The chemical problem at this site was how to cover a mostly helical surface where aromatic and aliphatic side chains lie among charged ones. Burying the greasy groups pays, but stripping water from a charge without offering it a partner costs. The target was an HTH araC/xylS-type domain-containing protein from an unclassified Lachnospiraceae bacterium, and the binder was a 64-residue minibinder. Nothing here was measured: the structures and outcomes are all computed predictions.

Target sequence: MGKKTVTEQVLSYIESNLDKELTLEKIAKELNYSKFYLARQFKRNIGVTLHKYIQSRRLTEAAGKLAESGKPIIEIAFEAGYGSQQAFTKAFCKEFMCTPQKYRKIGKVVQRRNKTGMNLNRIEKSNLYLFVEGRAAA

Starting binder: SDDLKIFFFAKAKSIGIKAIASGVKINFKEFEKALKKLLKEANGNSEKVLRELKKLIKKIKDSQ

In silico complex, binder last:
């Protein structure tokens, strides 16, 4: 009950080290688990590979920067671990179904339309409600 | 429009990934599947997508 699961330890490690090297090998070594055991437990509990999760989490951080700052997209791409803006744009599109440029542009439009109490940022403050058609709740 | 619908899909996915990162017990694959279904069913109604996401998130938190 009071002990962290393997998955919880991995998620916590990723959050503390998002800007650093994050590979299955590195994480397994740092947490003292075999790579096979860690990968299996993570996929069983999260539903995707560790690699896919880390990629998605970094792109999510990038999306926040796109929405909340004027930072150049090439700089955001580099901070997300991509070697070029082209590679970042491809990955971002695959993850979010829109380009970083479009996400930023539309985000500015949405921000101007929203008033206090109705904007998307309020949803994040309220410990956002997530639904997967009954499966995640089980 | 289609652009707005897609923006809310991306924002909602962002929100879900952050919830997983904070320890909310959500299966990423099942969450992504549910999001794509909502996008398909919303008929471009981005406010409907947002409302349904709020309901879904509340259900998950209430079940924990």
């Amino acid at each position: 009950m009071g002990k962290k699961t393997v998955t919880e330890q991995v998620l916590s490690y990723i959050e503390s080290n998002l800007d650093k090297e994050l590979t299955l090998e590195k994480i397994a070594k740092e947490l003292n688990y075999s790579k096979f055991y860690l990968a299996r437990q993570f996929k069983r509990n999260i539903g995707v590979t560790l690699h896919k999760y880390i990629q998605s989490r970094r792109l999510t951080e990038a999306a926040g920067k796109l929405a909340e700052s004027g930072k150049p997209i090439i700089e955001i791409a580099f901070e997300a671990g991509y070697g070029s803006q082209q590679a970042f744009t491809k990955a971002f599109c695959k993850e979010f179904m829109c380009t970083p440029q479009k996400y930023r542009k539309i985000g500015k439009v949405v921000q101007r339309r929203n008033k206090t109490g109705m904007n998307l940022n309020r949803i994040e403050k309220s410990n956002l409600y997530l639904f997967v058609e009954g499966r995640a709740a089980a | 429009s289609d652009d707005l619908k897609i923006f809310f899909f991306a924002k909602a996915k962002s929100i879900g990934i952050k919830a997983i990162a904070s320890g909310v017990k959500i299966n990423f694959k099942e969450f992504e599947k549910a999001l794509k279904k909502l996008l398909k069913e919303a008929n471009g109604n981005s406010e409907k997508v947002l409302r349904e996401l709020k309901k879904l998130i509340k259900k998950i938190k209430d079940s924990q």

The binder laid its first helix along the target, with further contacts from its second and third. Each mutant was built on the running best and compared with it. Residues below belong to the binder unless marked as the target's.

The first mutant combined K54F and I60M, at third-helix positions with no lasting hold on the target. With these changes, the predicted association seemed to deteriorate, and the starting design stayed. F54 reached target N127 and F131 and M60 found no partner, while I6 lost target M97. The new aromatic contact may not have paid for disturbance elsewhere, though neither change was tested alone.

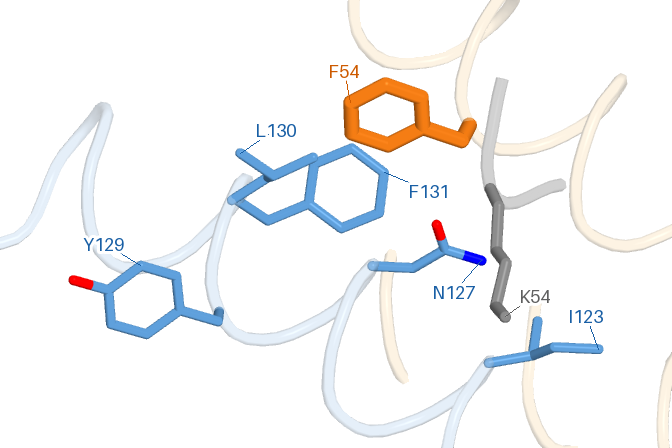
K54F near target N127 and F131, with the old side chain gray, the new one orange and target residues blue, as in all the close-ups. Here and below, any dashes link polar atoms that lie close in one sampled model; the text follows the consensus of the predictions, so the two can differ.

A19L and F28M came next. A19, in the first helix, had no regular partner; F28, in the second, lay against target I46, V48, K52, Y53 and S56 and made a backbone hydrogen bond to target I46. The prediction was that binding would improve, and this mutant became the running best. L19 only grazed target L128. M28 kept the hydrogen bond and target V48, and K13 no longer sat near the like charge of target K52. A flexible methionine may have let the binder settle more comfortably, but the credit belongs to the pair.

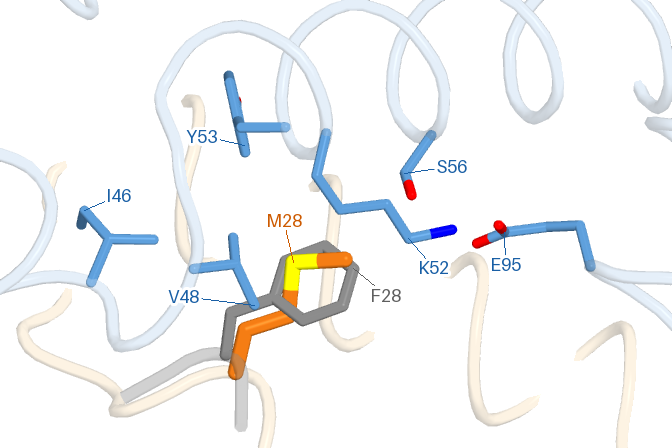
F28M with target I46, V48, K52, Y53 and S56.

F7Y added a hydroxyl to a first-helix ring lodged among target Y103, I106, G107 and V110. The modelled binder held the target about as firmly, and the change was left behind. Y7 kept those neighbours and hydrogen-bonded to target N121. Such a bond often just replaces one to water, which could explain the lack of gain.

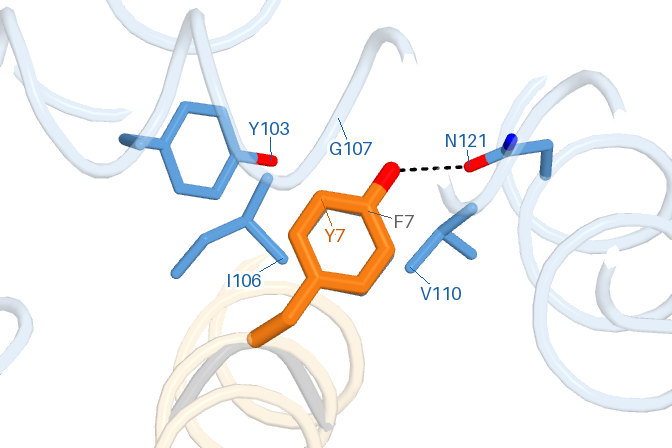
F7Y with target Y103, I106, G107, V110 and N121.

K11V shortened a first-helix lysine that touched target L120, hydrogen-bonded to target N121 and formed a salt bridge with target E124. The computed verdict was a probable wash, so K11 stayed. V11 gave all that up and merely brushed target Y103. Apparently the lysine's polar contacts did little more than repay the cost of desolvating it.

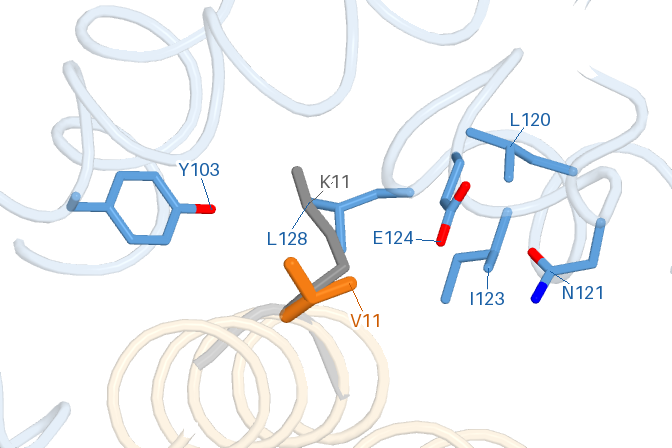
K11V with target Y103, L120, N121 and E124.

F7D and N27D introduced acids at the ring beside target Y103, I106, G107 and V110 and at a loop residue that skimmed target N45, I46 and G47. Together they were predicted to make the binder far inferior to the running best, and were discarded. D27 skimmed the same residues, but D7 retained only target I106. Position 7 is the likelier cause: tyrosine had preserved the ring, whereas aspartate removed it and put a charge on a hydrophobic patch.

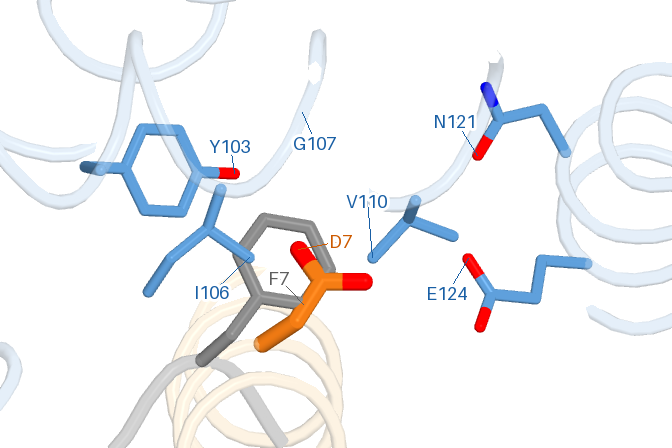
F7D with target Y103, I106, G107 and V110.

F9Y altered a first-helix ring resting on target M97. With it, the modelled association seemed to hold, and the running best was unchanged. Y9 touched target F96 and M97, and the binder moved somewhat, bringing F7 and K11 toward target V132. The hydroxyl appeared to be tolerated without adding anything useful.

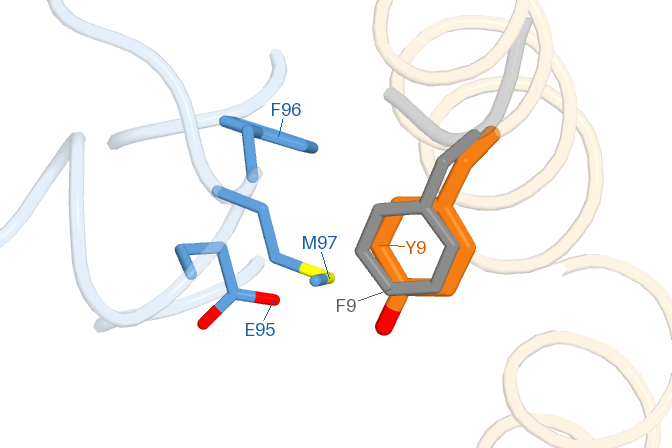
F9Y with target E95, F96 and M97.

A10K and I15T both fell in the first helix, where A10 nestled against target F96 and Y103 and I15 leaned on target E124. Binding was predicted to weaken greatly, so neither was kept. The binder adopted another pose, with K10 against target E95 and M97 and hydrogen-bonded to the backbone of target K94, and T15 out of contact. A long, charged side chain probably could not fit the alanine's space, although threonine's poorer helix propensity may have contributed.

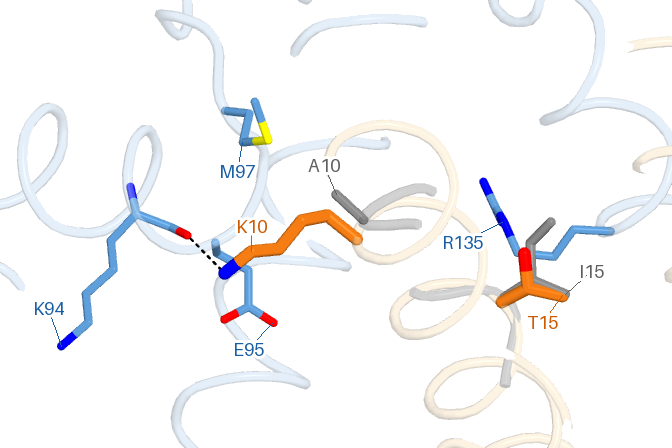
A10K and I15T with target K94, E95 and M97, the earlier binder superimposed on the mutant's pose.

D3K and L4F changed the start of that helix. D3 formed a salt bridge with target K102 and touched target I106, while L4 lightly met target V110. In the model, this binder held the target less firmly, and it was set aside. K3 had no partner, F4 grazed target L128 and V132, and the binder slid, costing I6, F7 and F9 some contact. Reversing a charge beside a target lysine is a plausible cause, though the bulkier F4 could share the blame.

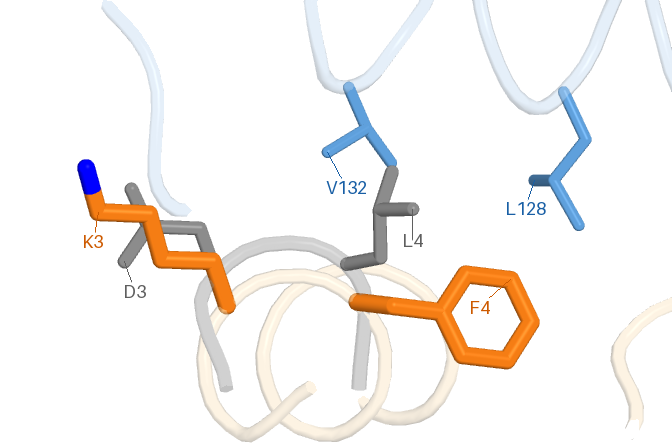
D3K and L4F with target L128 and V132, the earlier binder superimposed on the mutant's pose.

I17F enlarged a first-helix residue lying on target S56, R57 and T60. The prediction was a probable improvement, and the mutant became the running best, carrying A19L and F28M with it. F17 kept those neighbours and added target Y53. The binder also adjusted its position, so that L4 met target V110 and N114 and I6 met target Y103, while F9, K13 and K18 lost some contact. The flat ring likely covered this stretch of target helix better than branched isoleucine, and here a single change was responsible.

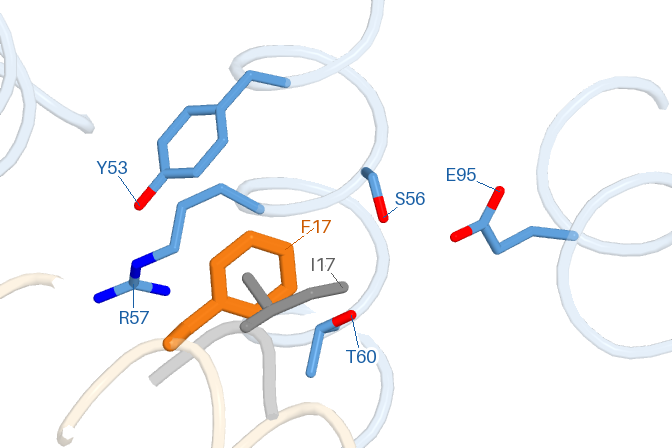
I17F with target Y53, S56, R57 and T60.

F8Y modified a first-helix ring that lay on target T116 and L120. Its computed binding put it on par with the running best, which stood. Y8 kept both partners and hydrogen-bonded to target N114, but L4 lost target V110 and N114. The gain and loss may have cancelled.

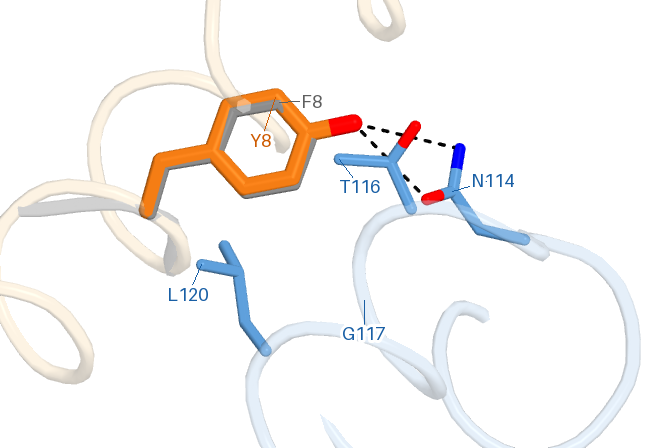
F8Y with target N114, T116 and L120.

K11P was paired with K54W. By then K11 bridged to target E68 and E124 as well as contacting target L120 and N121, whereas K54 only brushed target V132. With these changes, the predicted association seemed to deteriorate sharply, and both were dropped. The binder sat in a different pose, with P11 out of contact and W54 on target E124. Since valine had been tolerated at 11 in an earlier background, proline's disruption of the helix is a better suspect than the lost charge. However, an aromatic at 54 had also featured in an earlier setback.

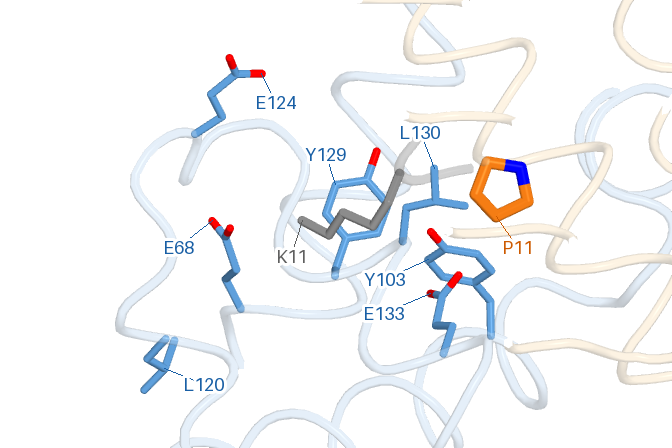
K11P with target E68, L120 and E124.

K13R and L53F followed. In the first helix, K13 hydrogen-bonded to target S56 and formed a salt bridge with target E95; in the third, L53 grazed target L120. Binding was expected to become much weaker, and the running best stayed. In a rearranged complex, R13 kept the salt bridge but lost the hydrogen bond and approached the positive target K52, while F53 touched target F131. Either repulsion or the extra bulk at 53 could have displaced the binder.

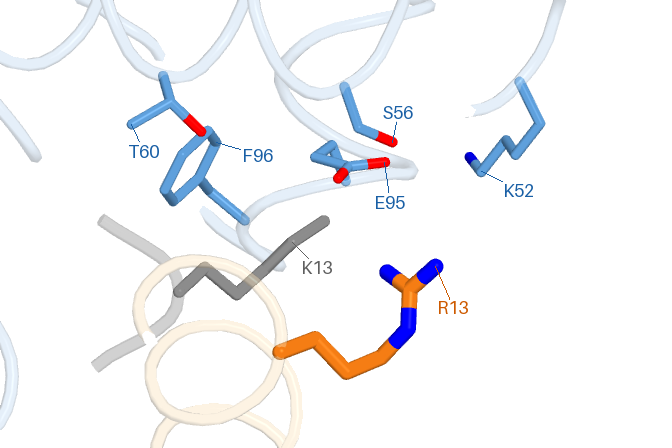
K13R with target K52, S56 and E95.

I20V and K61T trimmed a first-helix residue lying on target L11 and Y53 and a third-helix lysine that just reached target L130. The modelled binder held the target about as firmly, so neither was adopted. V20 kept both partners, T61 touched target V132, and K18 and L19 traded target Y129 for target L128. A slightly smaller branched side chain seemed sufficient at 20.

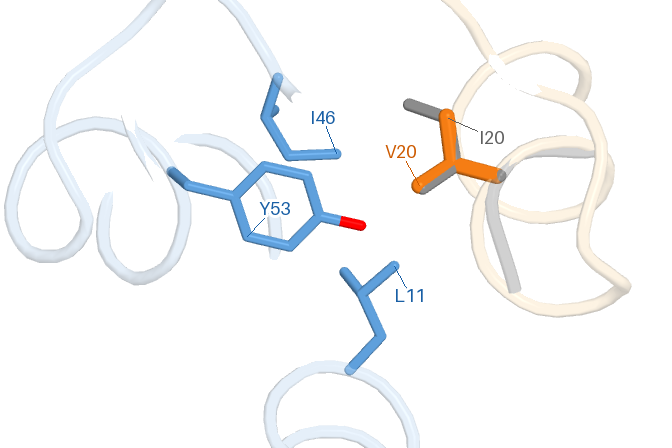
I20V with target L11, I46 and Y53.

E47Y replaced a third-helix acid in faint contact with target T116. This computed as a probable wash and was not retained. Y47 made the same faint contact, and L50 lost target L120. The ring presumably found too little surface to bury.

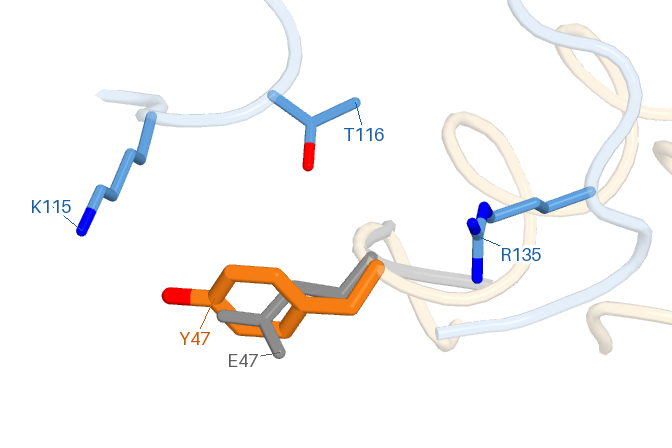
E47Y with target K115, T116 and R135.

A10G and I20Y shrank the residue against target F96 and Y103 and enlarged the one against target L11 and Y53. The pair was predicted to leave the binder inferior to the running best, and was rejected. G10 only skimmed its neighbours, Y20 lost target L11, and L4 and F8 lost contacts too. Glycine probably left a gap and loosened the helix, while tyrosine may have fitted poorly where isoleucine and valine had served; their shares are unknown.

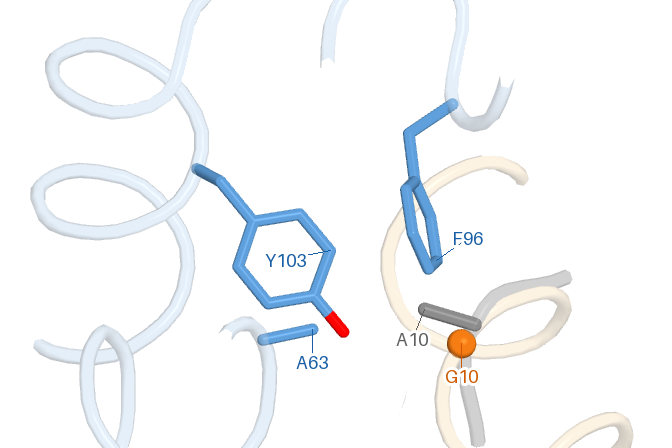
A10G with target A63, F96 and Y103.

F17Y came with K29M. F17 lay across target Y53, S56, R57 and T60, and K29, in the second helix, brushed target I46, G47 and V48. With both changes, the modelled association seemed to deteriorate, so F17 and K29 remained. Each new residue kept its predecessor's neighbours, though K18 and L19 lost target Y129. A hydroxyl may be unwelcome at 17, but the contacts did not really explain the result.

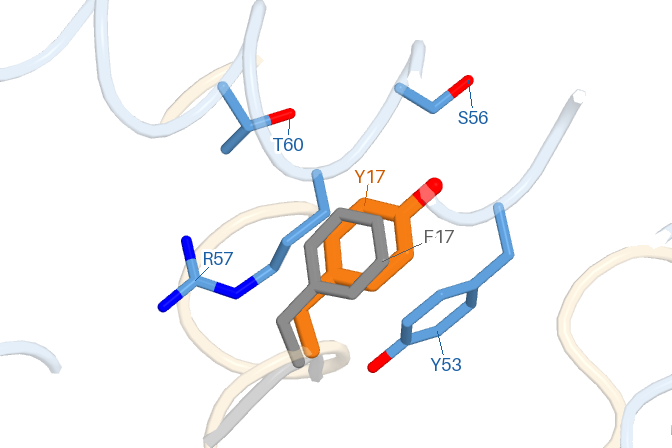
F17Y with target Y53, S56, R57 and T60.

R51Y changed a third-helix residue with no consistent target partner. Binding was predicted to stay about the same, and R51 was kept. Y51 found no partner either, which likely explains the indifference. K18 and L19 again lost target Y129, suggesting that this loss alone mattered little.

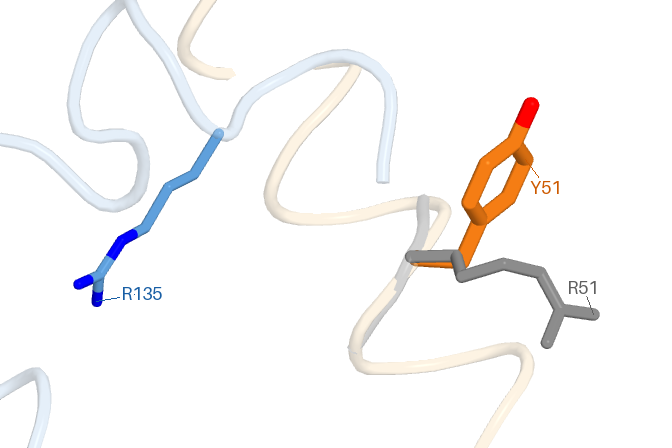
R51Y with target R135.

L50I moved the branch point of a third-helix residue resting on target N119 and L120. In the prediction, the binder held the target just as firmly, and the running best stood. I50 touched target I123 instead, apparently exchanging one modest contact for another.

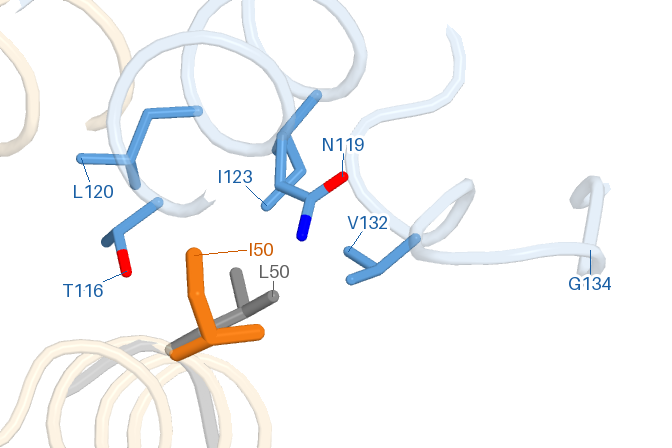
L50I with target N119, L120 and I123.

The best design overall therefore carried I17F, A19L and F28M. It was predicted to bind far better than the start, with a confidently modelled interface.

Final binder: SDDLKIFFFAKAKSIGFKLIASGVKINMKEFEKALKKLLKEANGNSEKVLRELKKLIKKIKDSQ

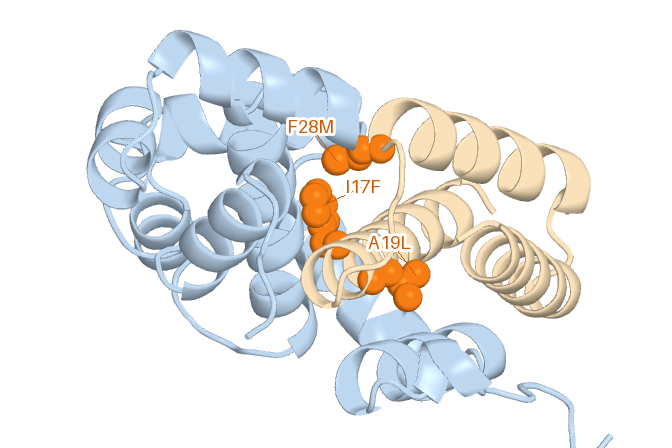
The whole final complex, with the target pale blue, the binder pale orange and side chains that differ from the start as orange spheres.

For this target, the predictions favor an intact first helix carrying most of the interface. They favor phenylalanine at 17 across target Y53, S56, R57 and T60, the only gain traced to a single change. Positions 7, 8 and 9 suit aromatic rings, facing target Y103, L120 and F96 respectively, and tyrosine did no better than phenylalanine. Position 10 suits alanine against target F96 and Y103, and 20 a branched aliphatic against target L11 and Y53. Leucine at 19 and methionine at 28 are favored as a pair, with the backbone of 28 bonded to target I46.

Among the charges, the models support keeping D3 opposite target K102 and K13 opposite target E95, while K11 looked replaceable. They argue against an acid at 7, lysine or glycine at 10, proline at 11 and tyrosine at 17 or 20, though all these cautions, like the support for D3 and K13, rest on paired changes. Aromatics added to the third helix brought no predicted benefit at 47 or 51, and accompanied weaker predicted binding at 53 and 54.